# Binding a Helix-Turn-Helix Regulator: Variants of an Antibody Fv

The target was a helix-turn-helix transcriptional regulator from Mediterraneibacter faecis, possibly one domain of it.

Target sequence: MHPITCNEPFFNTLKKKHITQYQLINQYHVSAGQLSRMRSNTHISTHTIDMLCNILDCQIDEILCFYKSN

Starting antibody Fv, heavy then light, each chain numbered sequentially from its first residue: VH: QVQLVQSGAEVKKPGSSVKVSCKASGGSFRDNAYSWVRQAPGQGLEWMGGIVPIVNYANYAQKFQGRVTITADESTSTAYMELSSLRSEDTAVYYCARNVYTLKGKYFDVWGKGTTVTVSS VL: QSVLTQPPSVSAAPGQKVTISCSGSSSNIGDLGVSWYQQLPGTAPKLLIYDNNKRPSGIPDRFSGSKSGTSATLGITGLQTGDEADYYCGTEDSSDDDYFVFGGGTKLTVL

Predicted structure:
């Protein structure tokens, strides 16, 4: 069982939409601390998910994934 | 060049709310982000929350979650902070400040002069 | 109690050097940039240092910043009576969404 989420879709979505982390910081004011949490694949709030979905014009499954173990 | 002009002092009773304004001039309001920081008499600085107008997004320190609302009005270049259910320990000077973001983090490069809020019965 | 620990006060004579420390953790000072603010009596804070060691325009080079591990230091040389103020460190914390924390502040007295 894999009860935790993963943030890999977020980074793939950035590549697909041609948005850099530099652009997220400078244009959209996503903080260095928030990006550090996304890279470490740790818990993120629904508040942060809402913000990122609006910035990227995407759905939640383009930010994070959930999977179960066998 | 950017200046932040805050509303005047307020005297409030416990249980009421206060709404402080912060008008920005000398730059593009929506391209900047803003924070609210308070300082009780004889105490240190305390970050309350902030807003990013371009994405219409506000975030709050956990201590104030549920009592504080931060908004922005792009047509008047003004940010607002409203604090509800006031208590005597909310007596403080309330500052607005402009956020700057870098690859290393954020900091506050421009500050308003502060708005004194006094909560007394 | 502040997450970032500063000495409550420091003092030194005019012309001398003083340092002010700011101790934090791996999730804040250890991971993210530190800024320093001067608050003269009765005034709003003013940015002195950002991104650990950078000075904004108009801040003299006798103000300096550094960081080692989870600790940051503000250095002030050539002390003047006008430097008498409260000094605050601040940083983000990567354990919280878009959160910012200040140190408890240090009162500098120039004797």
């Amino acid at each position: 069982m894999h009860p935790i989420t993963c943030n890999e879709p977020f980074f793939n979505t950035l590549k697909k939409k041609h948005i850099t982390q530099y652009q997220l910081i400078n244009q959209y004011h996503v903080s260095a601390g928030q990006l550090s949490r996304m890279r470490s694949n740790t818990h993120i709030s629904t508040h942060t998910i809402d913000m990122l979905c609006n910035i990227l014009d995407c759905q939640i499954d383009e930010i994070l994934c959930f999977y179960k173990s066998n | 060049q950017v200046q932040l002009v805050q509303s005047g002092a307020e005297v409030k009773k416990p249980g009421s709310s206060v709404k402080v304004s912060c008008k920005a001039s000398g730059g593009s309001f929506r391209d900047n982000a803003y924070s609210w920081v308070r300082q009780a008499p004889g105490q240190g600085l305390e970050w309350m929350g902030g807003i990013v107008p371009i994405v219409n997004y506000a975030n709050y320190a956990q201590k104030f979650q549920g009592r504080v609302t931060i908004t922005a009005d792009e047509s008047t270049s003004t940010a607002y902070m409203e604090l509800s259910s006031l208590r005597s320990e909310d007596t403080a000077v309330y500052y607005c400040a402009r956020n700057v973001y870098t690859l290393k983090g954020k900091y506050f490069d421009v500050w308003g002069k502060g708005t004194t809020v006094t909560v007394s019965s | 109690q502040s997450v970032l620990t500063q000495p409550p006060s420091v003092s030194a004579a005019p012309g001398q050097k003083v340092t002010i420390s700011c101790s934090g953790s791996s999730s804040n000072i250890g991971d993210l940039g530190v800024s320093w603010y001067q608050q003269l009596p009765g005034t709003a804070p003013k940015l002195l240092i950002y991104d650990n060691n950078k000075r904004p325009s108009g801040i003299p080079d006798r103000f300096s910043g550094s960081k080692s591990g989870t600790s940051a230091t503000l250095g002030i040389t050539g002390l003047q009576t006008g430097d008498e103020a409260d000094y605050y460190c601040g940083t983000e914390d990567s354990s919280d969404d878009d959160y910012f924390v200040f140190g408890g502040g240090t009162k500098l007295t120039v004797l």

Nothing here was tested at the bench: the structures, and every effect on binding, are a model's predictions.

## Heavy-chain loops and the light CDR-L3

The first variant carried three heavy-chain swaps on the starting design, which served as the current lead: Val52 to Tyr and Asn59 to Tyr in CDR-H2, and Leu103 to Tyr in CDR-H3. It was strongly disfavored by the calculation, and the lead stayed. Val52 had packed against target His29 and Leu103 against target Ile25, while Asn59 only grazed His47. The model could not place the variant reliably, so no single tyrosine can be blamed; three added rings may simply have been too bulky together.

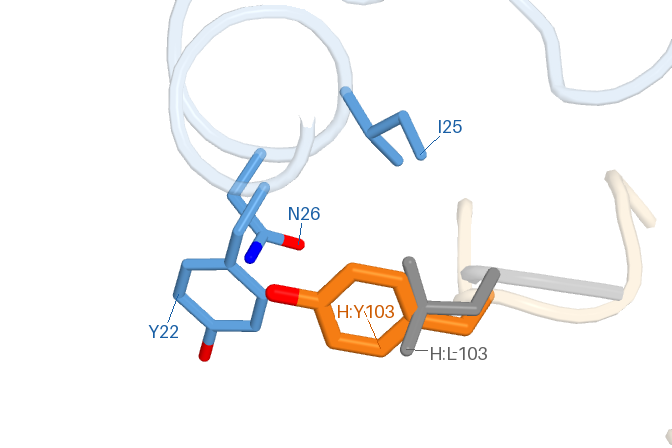
Heavy Leu103 to Tyr laid onto the earlier design's pose, with the old side chain in gray, the new one in orange and target residues Tyr22, Ile25 and Asn26 in blue. Here and below, any dashes link polar atoms that lie close in one sampled model; a bond that most other predictions lack is treated as absent in the text.

The next variant made one swap in light CDR-L3, Ser94 to Arg. The modelled interaction got stronger, and Arg94 was carried forward. Ser94 had met target Arg37 through a backbone hydrogen bond. That bond survived, and the new side chain also lay against target Ser36. The gain probably reflects the extra reach of arginine, since serine is too short to cover much surface.

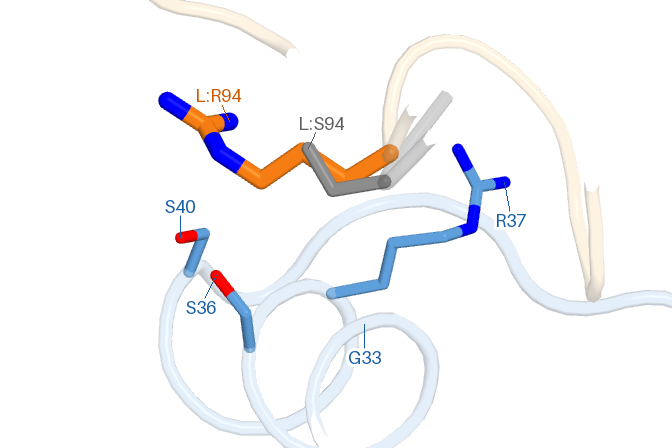
Light Ser94 to Arg, with target residues Gly33, Ser36, Arg37 and Ser40.

In CDR-H2, heavy Ile54 to Leu was then tried alone. Predicted affinity was essentially unchanged, and the swap was not adopted at this point. Isoleucine had made slight contact with target Gln27; leucine did the same and grazed Tyr28 as well. The two side chains are similar in size and equally greasy, which likely explains the tie.

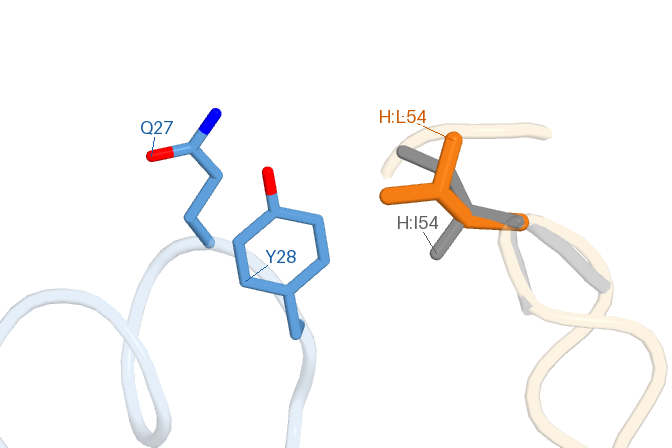
Heavy Ile54 to Leu, with target residues Gln27 and Tyr28.

Another variant combined heavy Tyr57 to Leu in CDR-H2, heavy Tyr101 to Trp in CDR-H3 and light Asp96 to Phe in CDR-L3. It underperformed the current lead in silico by a wide margin and was dropped. In the lead, Tyr57 packed on target His47 and Met51, Tyr101 packed on His29 and Ser31, and Asp96 sat at the fringe near Arg37. No dependable model of the variant emerged, so the contacts cannot show which swap did the harm.

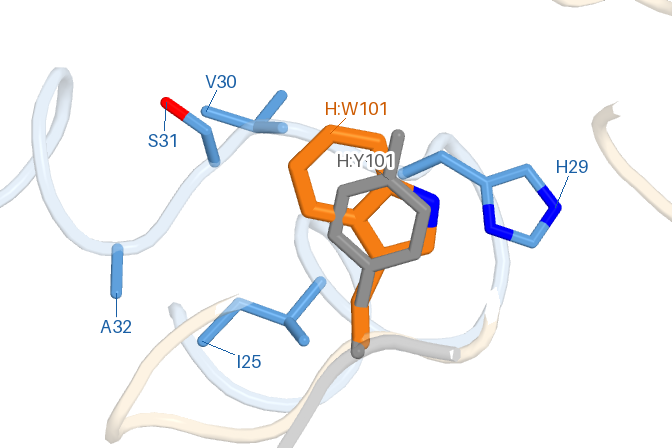
Heavy Tyr101 to Trp, with target residues Ile25, His29, Val30, Ser31 and Ala32.

## CDR-H1, CDR-L1 and the charged rim

Three charged positions changed together next: heavy Asp31 to Lys in CDR-H1, light Asp31 to Glu in CDR-L1 and light Asp96 to Glu in CDR-L3. The variant outperformed the current lead in silico, and all three swaps were kept. Heavy residue 31 still used its backbone to hydrogen-bond target His29. Light Glu31 gained a hydrogen bond to Ser36, where Asp31 had held no lasting contact in the lead, and light Arg94 now bonded with Ser36, Ser40 and Thr42. Glutamate's extra length may have helped at light 31, but the three effects cannot be separated.

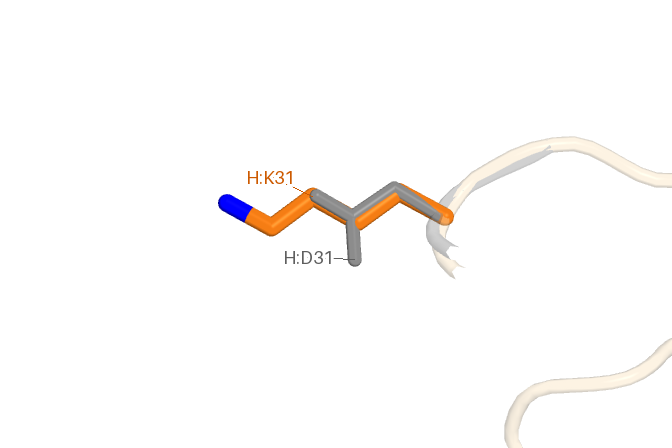
Heavy Asp31 to Lys, with no target residue close enough to be drawn.

Heavy Ile54 to Leu returned alongside two CDR-H3 swaps, Leu103 to Asp and Lys106 to Tyr. Predicted affinity rose, and the trio joined the lead. Residues 54 and 103 kept only marginal contacts, whereas Tyr106 packed on target Ser31, which Lys106 had not reached. Elsewhere, heavy Tyr57 gained a hydrogen bond to Gln34, while light Asp97 gave up a salt bridge with Arg37. Tyr106's new contact is a plausible contributor, though not an isolated one.

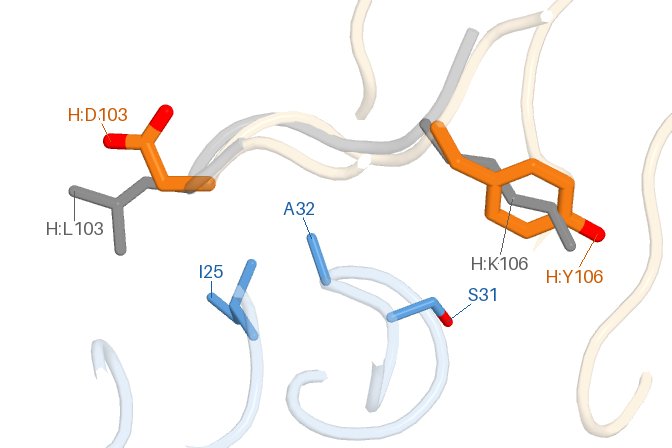
Heavy Leu103 to Asp and Lys106 to Tyr, with target residues Ile25, Ser31 and Ala32.

The following variant joined heavy Ala33 to Asn in CDR-H1, heavy Thr102 to Leu in CDR-H3 and light Arg94 to Glu. It was heavily disfavored by the calculation, leaving the lead as it was. Ala33 had packed on target His29, and Thr102 had only skimmed Ile25 and Ala32. Arg94 had bonded with Ser36, Ser40 and Thr42 and lain against Arg37. The variant had no trustworthy placement; glutamate's shorter side chain might not span those contacts, but the other two swaps could equally be at fault.

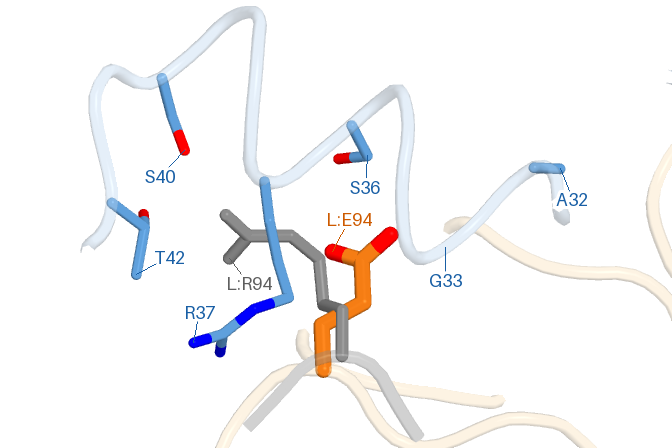
Light Arg94 to Glu laid onto the earlier design's pose, with target residues Ala32, Gly33, Ser36, Arg37, Ser40 and Thr42.

## CDR-H2 and its light-chain neighbors

Heavy Tyr57 to Phe, heavy Thr102 to Ile and light Glu92 to Asn were tested together. The modelled interaction became much weaker, and none was retained. Tyr57 had hydrogen-bonded target Gln34 while packing on His47 and Met51. Glu92, in CDR-L3, had hydrogen-bonded Ser31 and the backbone of Gly33. Phenylalanine lacks the hydroxyl needed for a side-chain hydrogen bond, a possible part of the loss, but again the model settled on no clear arrangement.

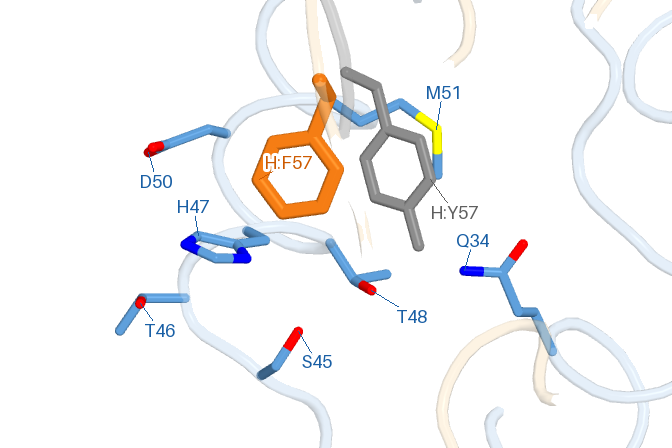
Heavy Tyr57 to Phe laid onto the earlier design's pose, with target residues including Gln34, His47, Asp50 and Met51.

Next came heavy Asp103 to Tyr, light Leu32 to Met in CDR-L1 and light Ser95 to Asn in CDR-L3. Predicted affinity fell, and the lead stood. Tyr103 touched target Ile25 and Ala32 as faintly as Asp103 had, and residue 95 kept its backbone hydrogen bond to Arg37. Met32 still packed on Gly33 but no longer on Ala32. Light Arg94 lost its bond to Thr42, and light Asp97 its bond to the backbone of Ser45. These losses fit the decline without assigning it to one swap.

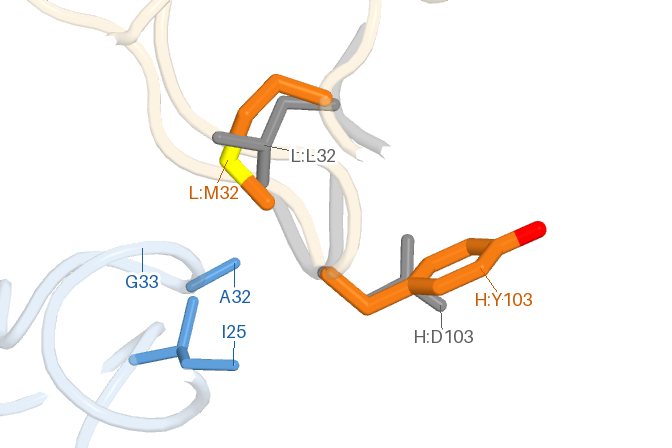
Light Leu32 to Met and heavy Asp103 to Tyr, with target residues Ile25, Ala32 and Gly33.

A further variant held heavy Asn56 to Lys, heavy Tyr57 to Lys and light Asp98 to Asn. It underperformed the current lead in silico and was set aside. Lys56 lost a faint contact with target Asn54, while Asn98 packed on Gln34 just as Asp98 had. Lys57 stayed against His47 and Met51 and formed a salt bridge with Asp50, but the hydrogen bond to Gln34 was gone. The new charge pairing apparently did not make up for the variant's other changes.

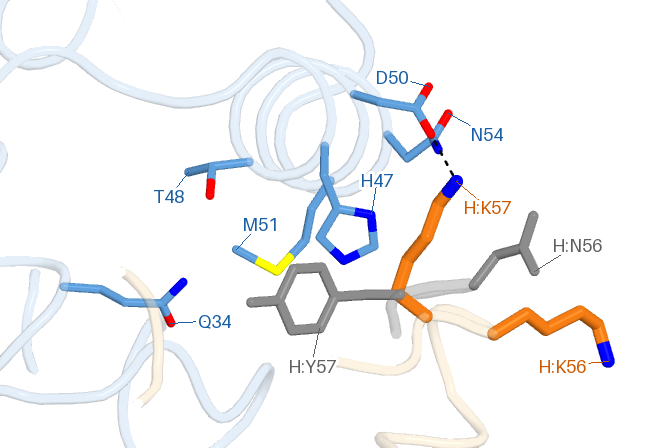
Heavy Tyr57 to Lys and Asn56 to Lys, with target residues Gln34, His47, Thr48, Asp50, Met51 and Asn54.

## CDR-H3, CDR-L3 and the hydrophobic contacts

Heavy Tyr101 to Lys was paired with light Arg94 to Phe and light Glu96 to Asp. Predicted affinity dropped sharply, and the lead was unchanged. Tyr101 had packed on target His29 and Ser31, Arg94 had supplied its hydrogen bonds to Ser36, Ser40 and Thr42, and Glu96 had brushed Arg37. Phenylalanine's side chain cannot hydrogen-bond as arginine's does, a likely handicap, but without a reliable placement the cause stays open.

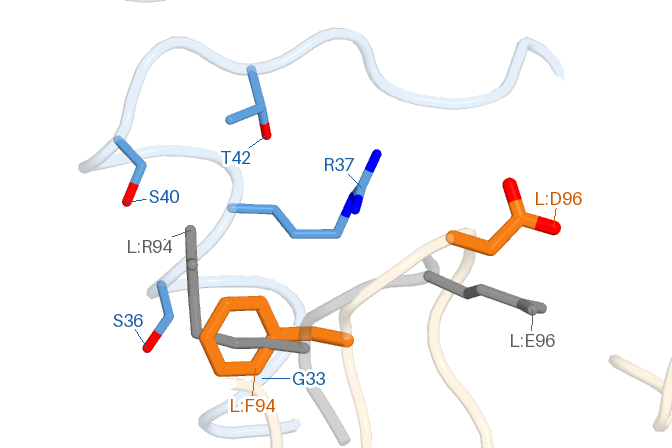
Light Arg94 to Phe and Glu96 to Asp, with target residues Gly33, Ser36, Arg37, Ser40 and Thr42.

Heavy Val55 to Ser in CDR-H2, light Glu31 to Leu and light Asp98 to Glu formed another variant. The calculation disfavored it by a large margin, and it was discarded. Val55 had packed on target Tyr28, Met51 and Ile55, Glu31 had hydrogen-bonded Ser36, and Asp98 had packed on Gln34. All three positions lost their lasting contacts as the binder shifted on the target. Small, polar serine is a poor match for that greasy patch, which may have contributed.

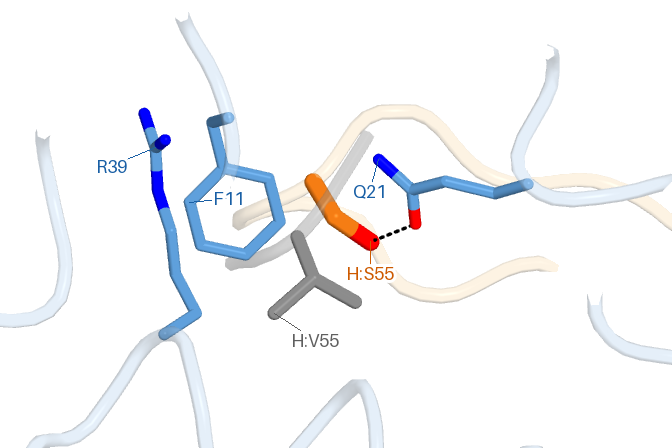
Heavy Val55 to Ser, with the old binder laid onto the new pose and target residues Phe11, Gln21 and Arg39.

Heavy Val55 to Ile was then combined with two CDR-H3 swaps, Tyr101 to Asn and Asp103 to Ile. The variant roughly matched the current lead in silico, so nothing was carried forward. Ile55 kept every contact of Val55, including the backbone hydrogen bond to target Asn54. Asn101 gave up Ser31 but packed on Ile25 and hydrogen-bonded His29, and Ile103 packed on Ile25. Light Asp97 exchanged a hydrogen bond to Gln34 for a salt bridge with Arg37. Gains and losses seem to have balanced.

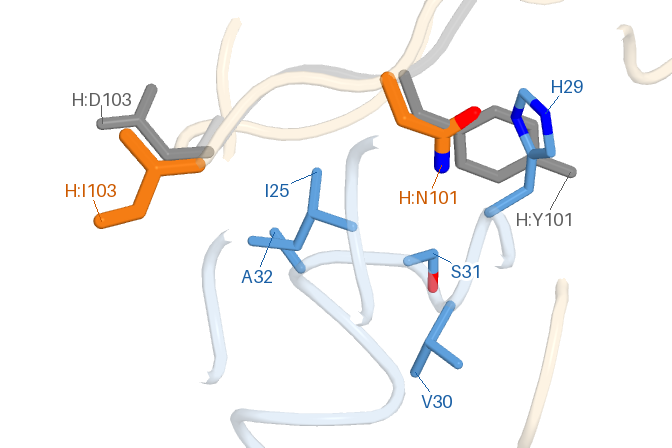
Heavy Tyr101 to Asn and Asp103 to Ile, with target residues Ile25, His29, Val30, Ser31 and Ala32.

Light Leu32 to Tyr was a lone swap in CDR-L1. The modelled interaction got far weaker, and Leu32 remained. Tyrosine still packed on target Ala32 and Gly33, as leucine had, yet light Arg94 lost its hydrogen bonds to Ser36, Ser40 and Thr42. The larger ring probably disturbed the neighboring contacts rather than its own.

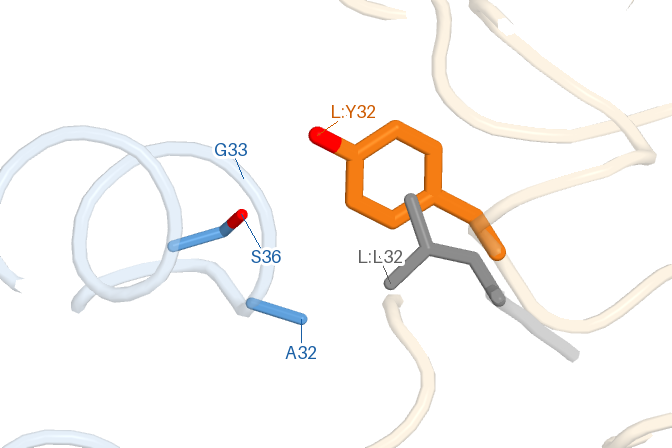
Light Leu32 to Tyr, with target residues Ala32, Gly33 and Ser36.

## CDR-H1 and the polar contacts

Heavy Lys31 to Arg was also made alone. Predicted affinity held level, and Lys31 stayed. Both residues hydrogen-bonded target His29 through the backbone, and both carry a positive charge, so little difference would be expected.

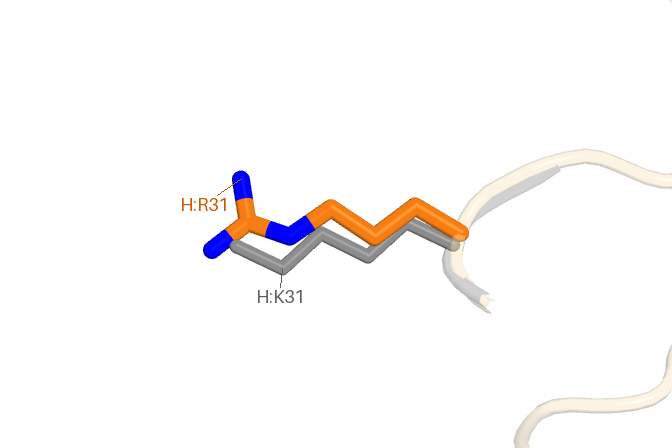
Heavy Lys31 to Arg, with no target residue close enough to be drawn.

Three swaps in CDR-L3 followed as one variant: light Glu92 to Thr, Ser95 to Thr and Asp97 to Asn. It was strongly disfavored by the calculation and rejected. Glu92 had bonded with target Ser31 and Gly33, Ser95 with Arg37 through its backbone, and Asp97 with Gln34, Ser45 and Thr48. Two of the swaps removed a negative charge, which may matter, but no firm model was obtained to test that.

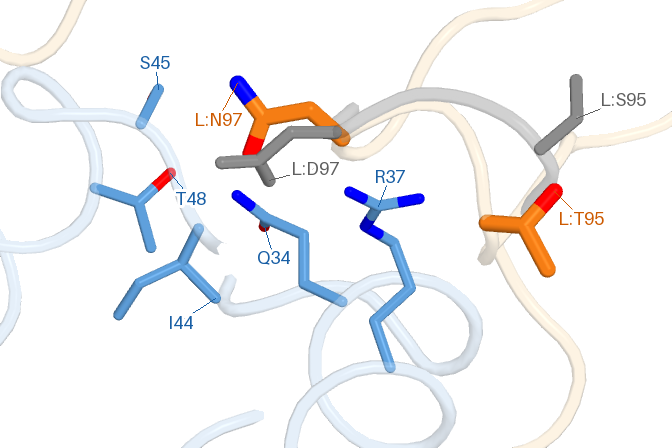
Light Asp97 to Asn and Ser95 to Thr laid onto the earlier design's pose, with target residues Gln34, Arg37, Ile44, Ser45 and Thr48.

Another variant brought together heavy Tyr57 to Gly, heavy Asn59 to Ser and heavy Tyr101 to Asp. Predicted affinity collapsed, and the lead was kept. Tyr57 and Tyr101 had covered target His47, Met51, His29 and Ser31, with Asn59 barely in reach of His47. Replacing two large aromatic side chains with small ones probably stripped away packing, though the placement was too uncertain to confirm it.

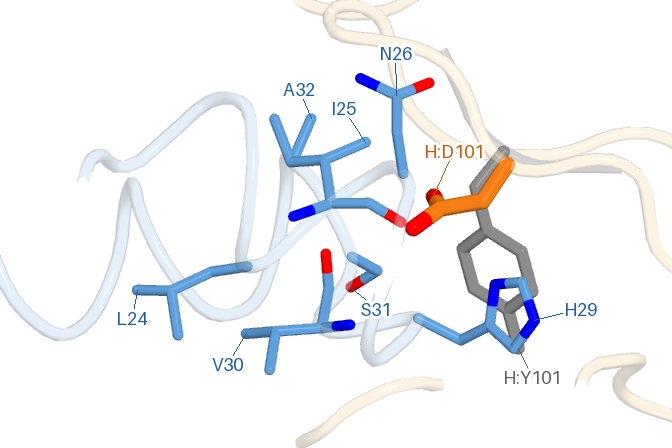
Heavy Tyr101 to Asp laid onto the earlier design's pose, with target residues including Ile25, His29, Ser31 and Ala32.

## The overall best design

The best design carried heavy Lys31, Leu54, Asp103 and Tyr106, and light Glu31, Arg94 and Glu96. It was predicted to bind far better than the starting design, with a confidently modelled interface.

Final antibody Fv, heavy then light: VH: QVQLVQSGAEVKKPGSSVKVSCKASGGSFRKNAYSWVRQAPGQGLEWMGGIVPLVNYANYAQKFQGRVTITADESTSTAYMELSSLRSEDTAVYYCARNVYTDKGYYFDVWGKGTTVTVSS VL: QSVLTQPPSVSAAPGQKVTISCSGSSSNIGELGVSWYQQLPGTAPKLLIYDNNKRPSGIPDRFSGSKSGTSATLGITGLQTGDEADYYCGTEDRSEDDYFVFGGGTKLTVL

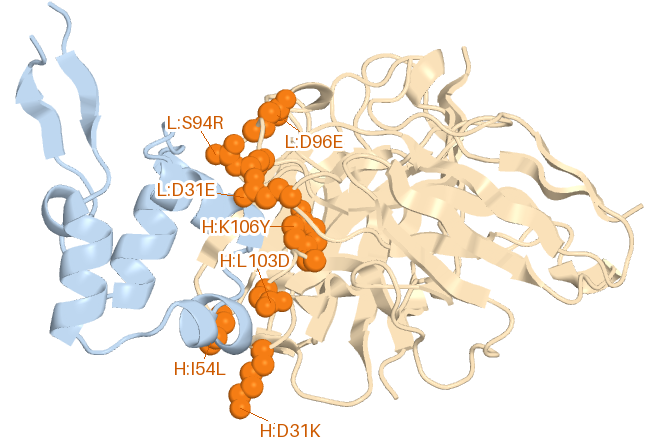
The whole final complex, with the target in pale blue, the binder in pale orange and the side chains that differ from the start as orange spheres.

## What this target wants from a binder

The predictions favor a long, hydrogen-bonding side chain at light 94, where arginine reached target Ser36, Ser40 and Thr42. Its gain over serine was isolated; the failures of glutamate and phenylalanine came in mixed variants. Light 32 favors leucine against Ala32 and Gly33. Tyrosine alone was costly there, and methionine fared poorly in company.

Heavy 55 favors a greasy, branched side chain facing Tyr28, Met51 and Ile55: isoleucine was tolerated, while serine appeared only in a failed trio. Tyrosine remains the safest choice at heavy 57, since leucine, phenylalanine, lysine and glycine all sat in weaker variants, though never alone. Heavy 101 is less clear, because asparagine held level in one combination while tryptophan, lysine and aspartate fell with theirs.

Acidic side chains at light 31, 92 and 97 suit the target's polar surface in the model, with support only from combined swaps. Heavy 31 accepts lysine or arginine, and heavy 54 isoleucine or leucine, at little predicted cost. Tyrosine at heavy 106 is promising but unproven on its own. The predictions advise against crowding light 32, and against disturbing several contact positions at once.